The starting design is a helical minibinder of 94 residues, and its target is a restriction endonuclease type IV Mrr domain-containing protein from a Candidatus Bathyarchaeota archaeon.

Target sequence: MASPYIKGRAFEHYVKRKLEAREWIVTRSRGSRGVFDLLAVRNGEIMLIQCKWNNFIDEEERRNLLVKALKAGGIPVLATHINGKVKLIDIRNGKQIKI

Starting binder: MKLEKKYKKIKKLLKKVLSDELSDKEKMKEMVKALSIAQEIVKELNPKEFVEFLKKVKEDDPETYDFLLDVFEILEDSLPEEFIKEVEKMKEEQ

All structures and changes in binding described here come from computation, and none has been checked by experiment.

The binder lays its second helix against a target helix rich in basic and aromatic residues. Binder Met28 nestles among target Lys7, Ala10, Phe11 and Trp53, while binder Met31, Val32 and Leu35 extend the nonpolar strip. Binder Val17, Asp24 and Lys27 gather around target Tyr14. From helix 4, binder Asp70, Glu73 and Ile74 reach target His13, Arg28, Tyr5 and Arg9. Each round is compared with the reference, the best design so far.

Round 1 tries Met31→Asp in helix 2, which in this model appears to leave the binder worse at binding the target. Methionine rests against target Ala10 and His13, whereas aspartate forms a salt bridge with target Arg17. The new charge pair probably cannot repay the lost nonpolar packing, and Met31 stays.

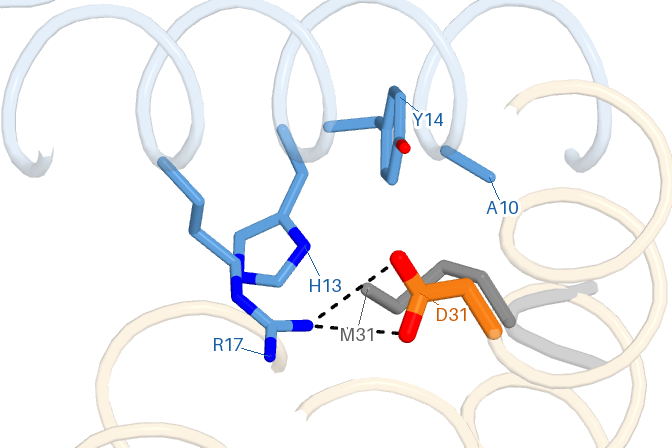
Met31→Asp beside target Ala10, His13, Tyr14 and Arg17, with the old side chain gray, the new one orange and the target's residues blue. The close-ups each come from a single predicted structure, whose polar contacts are dashed; the text goes by what most predictions agree on, which may be fewer bonds.

Round 2 combines Met31→Phe, Val32→Gly and Ile74→Leu, and the prediction is strongly unfavorable. In the reference, Met31 covers target Ala10 and His13, Val32 meets target Lys7, and Ile74 lies against target Arg9. The variant cannot be placed reliably on the target, so contacts cannot tell us which substitution is responsible. All three are dropped.

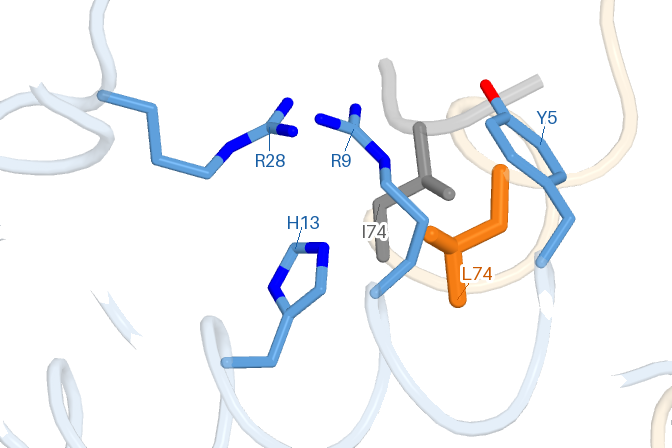
Ile74→Leu with target Tyr5, Arg9, His13 and Arg28.

Round 3 makes Lys27→Trp, Ser36→Tyr and Gln39→Phe along helix 2, and computed binding is far worse than for the reference. Lys27 originally leans on target Tyr14, while the other two only graze the region of target Ile6. Three large rings may crowd this face, but no dependable complex emerges to test that idea. The starting design remains the reference.

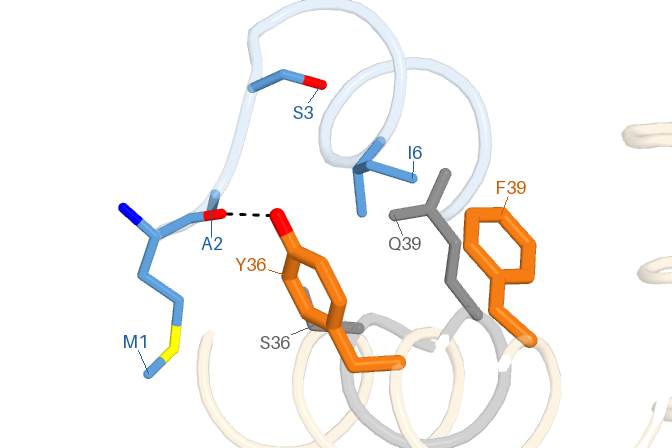
Ser36→Tyr and Gln39→Phe with target Met1, Ala2, Ser3 and Ile6.

In round 4, Lys27→Gly appears to make the modelled binder better at binding. Glycine gives up nearly all of the lysine's contact with target Tyr14. Elsewhere, binder Asp20 gains salt bridges to target Lys18 and Arg22, and binder Leu18 reaches target Ala21, while binder Lys25 and Val32 loosen from target Gly84 and Lys7, respectively. Removing a long, positive side chain may let the binder settle differently against this basic surface. Gly27 is carried forward.

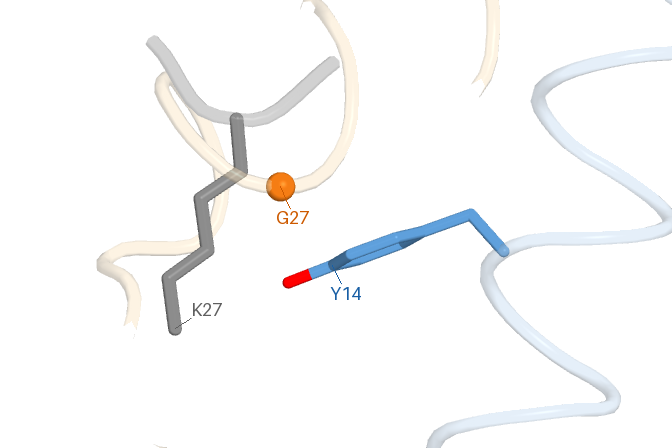
Lys27→Gly with target Tyr14.

Round 5 tests Gln39→Tyr, with essentially no predicted effect. Glutamine only brushes target Ile6, and tyrosine finds no lasting partner, so this position seems peripheral in the present arrangement. The reference keeps glutamine.

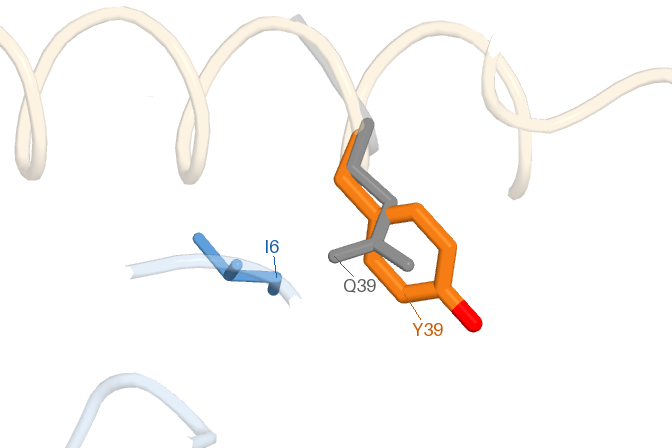
Gln39→Tyr with target Ile6.

Round 6 places Leu18→Asp in helix 1, and predicted binding is better than the reference's. Leucine lies against target Glu20 and Ala21, whereas aspartate makes a salt bridge with target Arg17. Compare round 1, where an aspartate reaches the same arginine: the value of a salt bridge probably depends on what is surrendered to make it. Asp18 joins the reference.

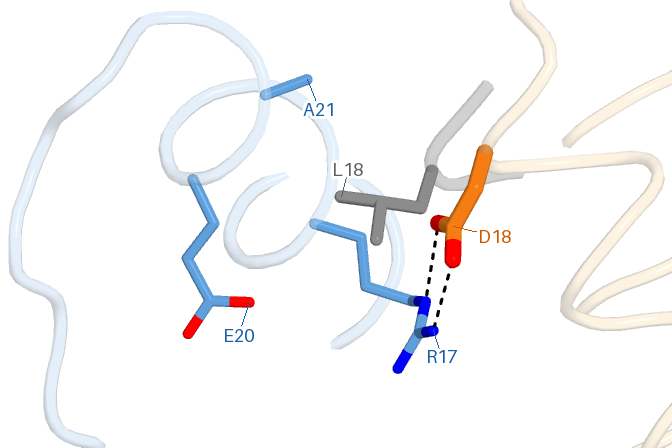
Leu18→Asp with target Arg17, Glu20 and Ala21.

In round 7, Val32→Ile, Asp70→Thr and Glu73→Leu together appear to weaken modelled binding. Position 32 slackens its contact with target Ala10, and Thr70 still meets target His13 and Arg28. Leu73 cannot keep glutamate's salt bridge to target Arg30, although binder Asp66 gains one to target Lys16. Taking two acids away from an arginine-rich patch is a plausible cost, but neither is tested alone here. The set is discarded.

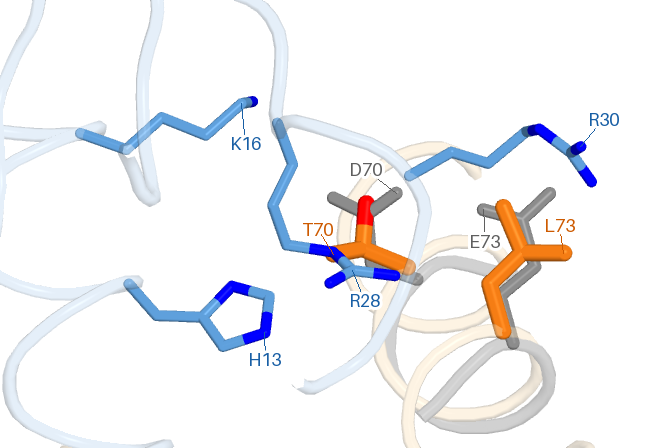
Asp70→Thr and Glu73→Leu with target His13, Lys16, Arg28 and Arg30.

Round 8 takes Val32→Ile alone, and the computed effect is neutral. Valine sits against target Ala10, while isoleucine skims target Ala2, Ile6, Lys7 and Ala10. Binder Met28 loses contact with target Lys7, as it also does in round 7. The earlier decline therefore likely involves the helix 4 substitutions. Val32 stays.

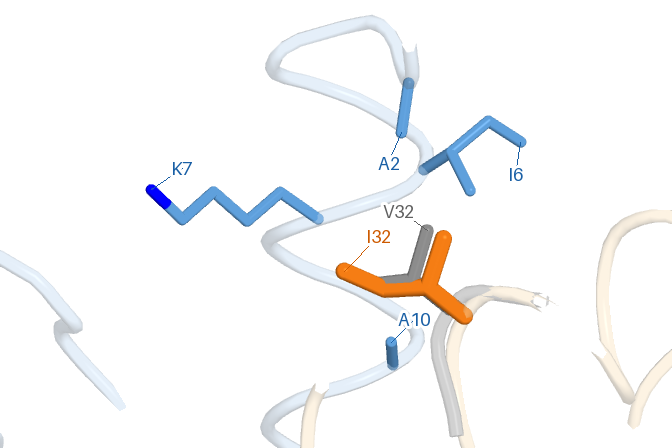
Val32→Ile with target Ala2, Ile6, Lys7 and Ala10.

Round 9 reverses a charge with Glu73→Lys, and the variant is predicted to be about equivalent to the reference. A salt bridge to target Arg30 gives way to two neighboring positive charges, so the contacts do not explain the tolerance. If that bridge is worth little, suspicion for round 7 shifts toward Asp70→Thr, though without proof. The reference is unchanged.

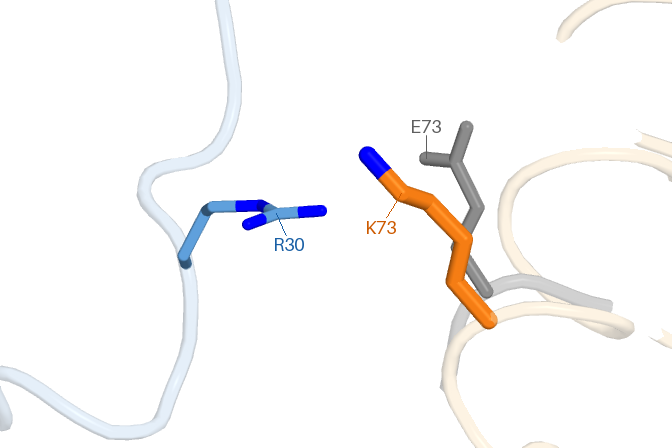
Glu73→Lys with target Arg30.

In round 10, Asp24→Asn, in the loop before helix 2, appears to leave the binder worse at binding in the model. Both residues hydrogen-bond to target Tyr14 and the backbone of target Val86, and both lie against these two and target Lys85. With those contacts preserved, the likely difference is the missing negative charge near the target's lysines. Asp24 is retained.

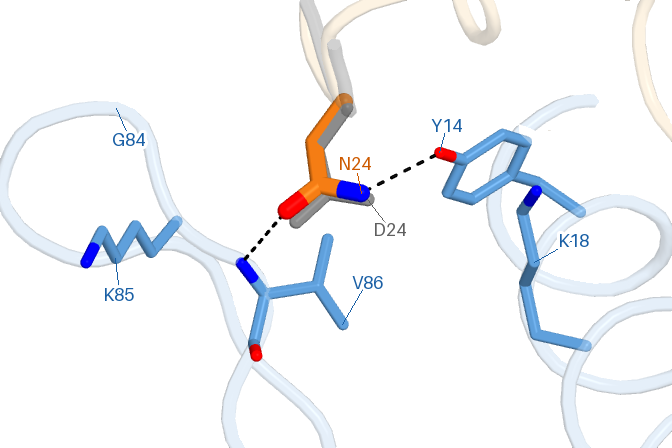
Asp24→Asn with target Tyr14, Lys18, Gly84, Lys85 and Val86.

Round 11 tries Asp24→Tyr, which is predicted to be highly unfavorable. The ring touches target Phe11, Tyr14, His81, Gly84 and Val86, but both of aspartate's hydrogen bonds disappear, and binder Met28 comes away from target Lys7 and Trp53. Beyond removing the charge, tyrosine seems to disturb the neighboring packing with its bulk. It is not kept.

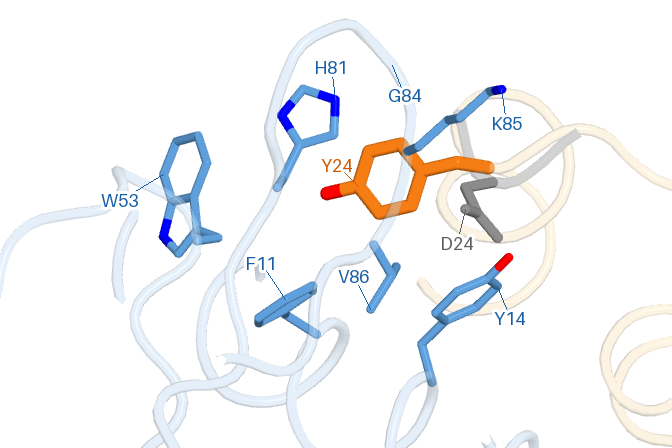
Asp24→Tyr with target Phe11, Tyr14, Trp53, His81, Gly84, Lys85 and Val86.

Round 12 brings Asp20→Tyr, Lys25→Gly and Glu63→Lys, and computed binding improves on the reference. Position 20 exchanges salt bridges to target Lys18 and Arg22 for a backbone hydrogen bond to Lys18. Positions 25 and 63 make only glancing contact before and after. Nearby, binder Val17 gains a backbone hydrogen bond to target Lys18, and binder Glu21 and Leu22 gain them to target Tyr14, as binder Asp24 releases its earlier hold on that tyrosine.

The loop seems to reseat, perhaps helped by a flexible glycine at the start of helix 2, but no single substitution can be credited. All three are carried forward.

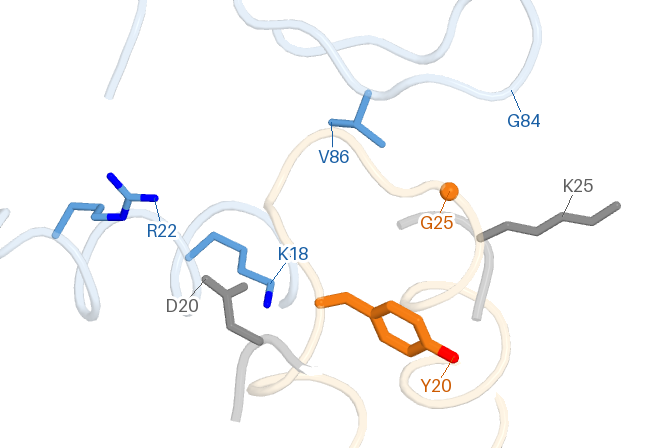
Asp20→Tyr and Lys25→Gly with target Lys18, Arg22, Gly84 and Val86.

In round 13, Val32→Leu, Gln39→Tyr and Ile74→Thr appear to strengthen modelled binding. Where their predecessors make only light contact, Leu32 fits against target Ile6 and Ala10, and Tyr39 against Ile6. Position 74 leaves target Tyr5 and Arg9, giving up a backbone hydrogen bond, and meets target Arg28. Binder Met31 and Leu35 add contacts with target Arg17 and His13, respectively.

Fuller packing along helix 2 may explain the gain. Tyr39 is neutral in round 5, so its new contact apparently depends on the surrounding changes, and its own contribution is unknown. This variant becomes the reference.

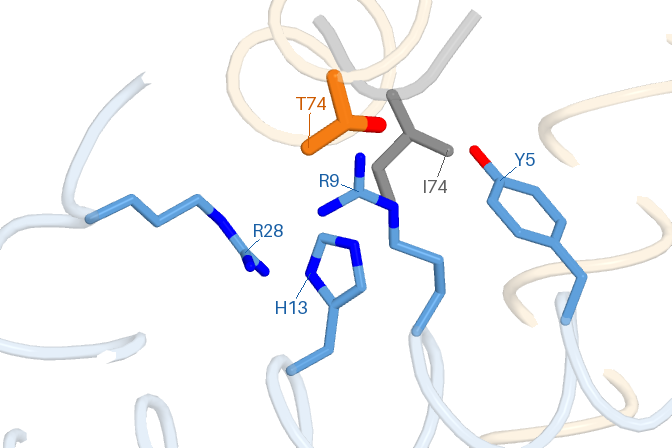
Ile74→Thr with target Tyr5, Arg9, His13 and Arg28.

Round 14 combines Asp18→Gly, Leu35→Phe and Phe67→Gln, with a strongly unfavorable prediction. Gly18 loses the salt bridge to target Arg17. Phe35 keeps leucine's partners, target Arg9, Ala10 and His13, and position 67 stays marginal to the interface. Binder Val17 and Tyr20 lose their backbone hydrogen bonds to target Lys18, although binder Asp24 pairs with that lysine. Glycine may loosen helix 1, and the other two may alter the binder's own packing, but these effects cannot be separated. None is kept.

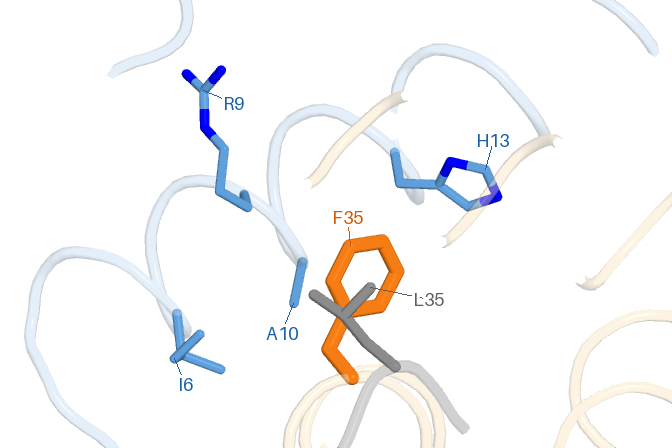
Leu35→Phe with target Ile6, Arg9, Ala10 and His13.

Round 15 makes Val17→Thr, Leu22→Arg and Leu35→Lys, and predicted binding falls far below the reference. Leu22 is tucked among target Tyr14, Lys18, Val86, Leu88 and Ile99, whereas arginine finds no stable contact. Thr17 still touches target Tyr14 but lacks the backbone hydrogen bond to target Lys18. Lys35 keeps target Ala10 and hydrogen-bonds to target His13, while losing target Arg9. Binder Ser23 also loses its backbone pairing with target Val86. Positive charges probably suit neither leucine site, since both combine nonpolar surface with basic neighbors. The reference stands.

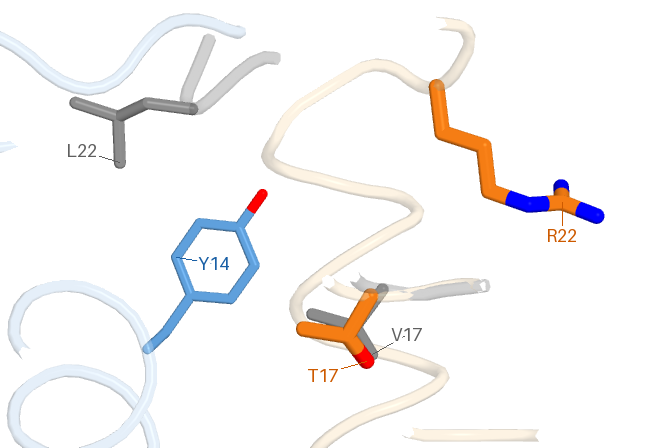
Leu22→Arg and Val17→Thr with target Tyr14, the old binder laid onto the new pose.

In round 16, the loop substitutions Glu21→Gly, Leu22→Ala and Ser23→Thr appear to leave the modelled binder worse at binding. Positions 21 and 22 disengage, losing the salt bridge to target Arg22, both backbone hydrogen bonds to target Tyr14, and all of leucine's packing. Thr23 merely brushes that tyrosine and lacks serine's backbone pairing with target Val86. Binder Asp24 resumes its earlier contacts with the tyrosine, apparently without making up the loss. This round and the previous one suggest that Leu22 anchors the loop, although neither isolates it. The substitutions are dropped.

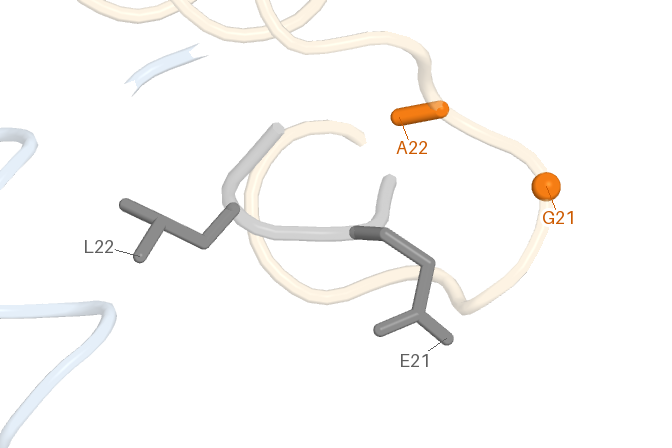
Leu22→Ala and Glu21→Gly, the old binder laid onto the new pose, with no target residue near enough to be drawn.

The best design overall is that of round 13. It carries Leu18→Asp, Asp20→Tyr, Lys25→Gly, Lys27→Gly, Val32→Leu, Gln39→Tyr, Glu63→Lys and Ile74→Thr. It is predicted to bind far better than the starting design, and its interface is modelled with confidence.

Final binder: MKLEKKYKKIKKLLKKVDSYELSDGEGMKEMLKALSIAYEIVKELNPKEFVEFLKKVKEDDPKTYDFLLDVFETLEDSLPEEFIKEVEKMKEEQ

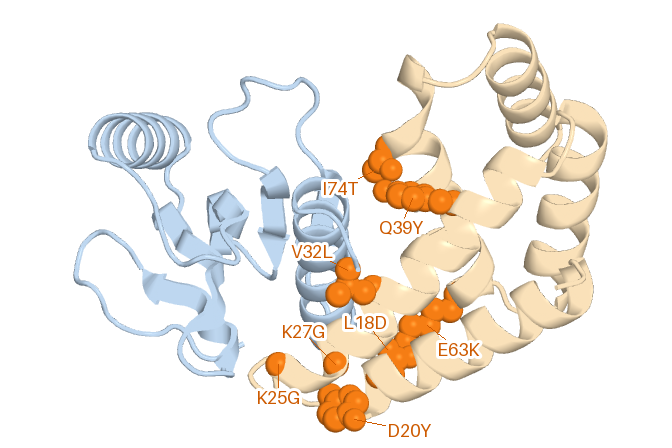
The whole final complex, with the target pale blue, the binder pale orange and the side chains that differ from the start as orange spheres.

Against this target, the predictions favor a nonpolar strip on helix 2. Binder Met28 lies by target Phe11 and Trp53, and Met31, Leu32 and Leu35 join it around the small target Ala10. They also favor a loop that offers backbone hydrogen bonds to target Tyr14, Lys18 and Val86, with a leucine at binder position 22 reaching target Val86, Leu88 and Ile99. Glycine is preferred to lysine at binder position 27, and glycine at 25 belongs to a favorable combination.

Acidic side chains are favored at particular sites: binder Asp18 opposite target Arg17, binder Asp24 near target Tyr14 and, less certainly, binder Asp70 between target Lys16 and Arg28. Charge at binder position 73 seems to matter little. The predictions argue against trading the packing of Met31 for a salt bridge and against making position 24 neutral or bulky. With the caution owed to combined substitutions, they also discourage shrinking Leu22, putting positive charges at positions 22 and 35, and loading helix 2 with several aromatic rings at once.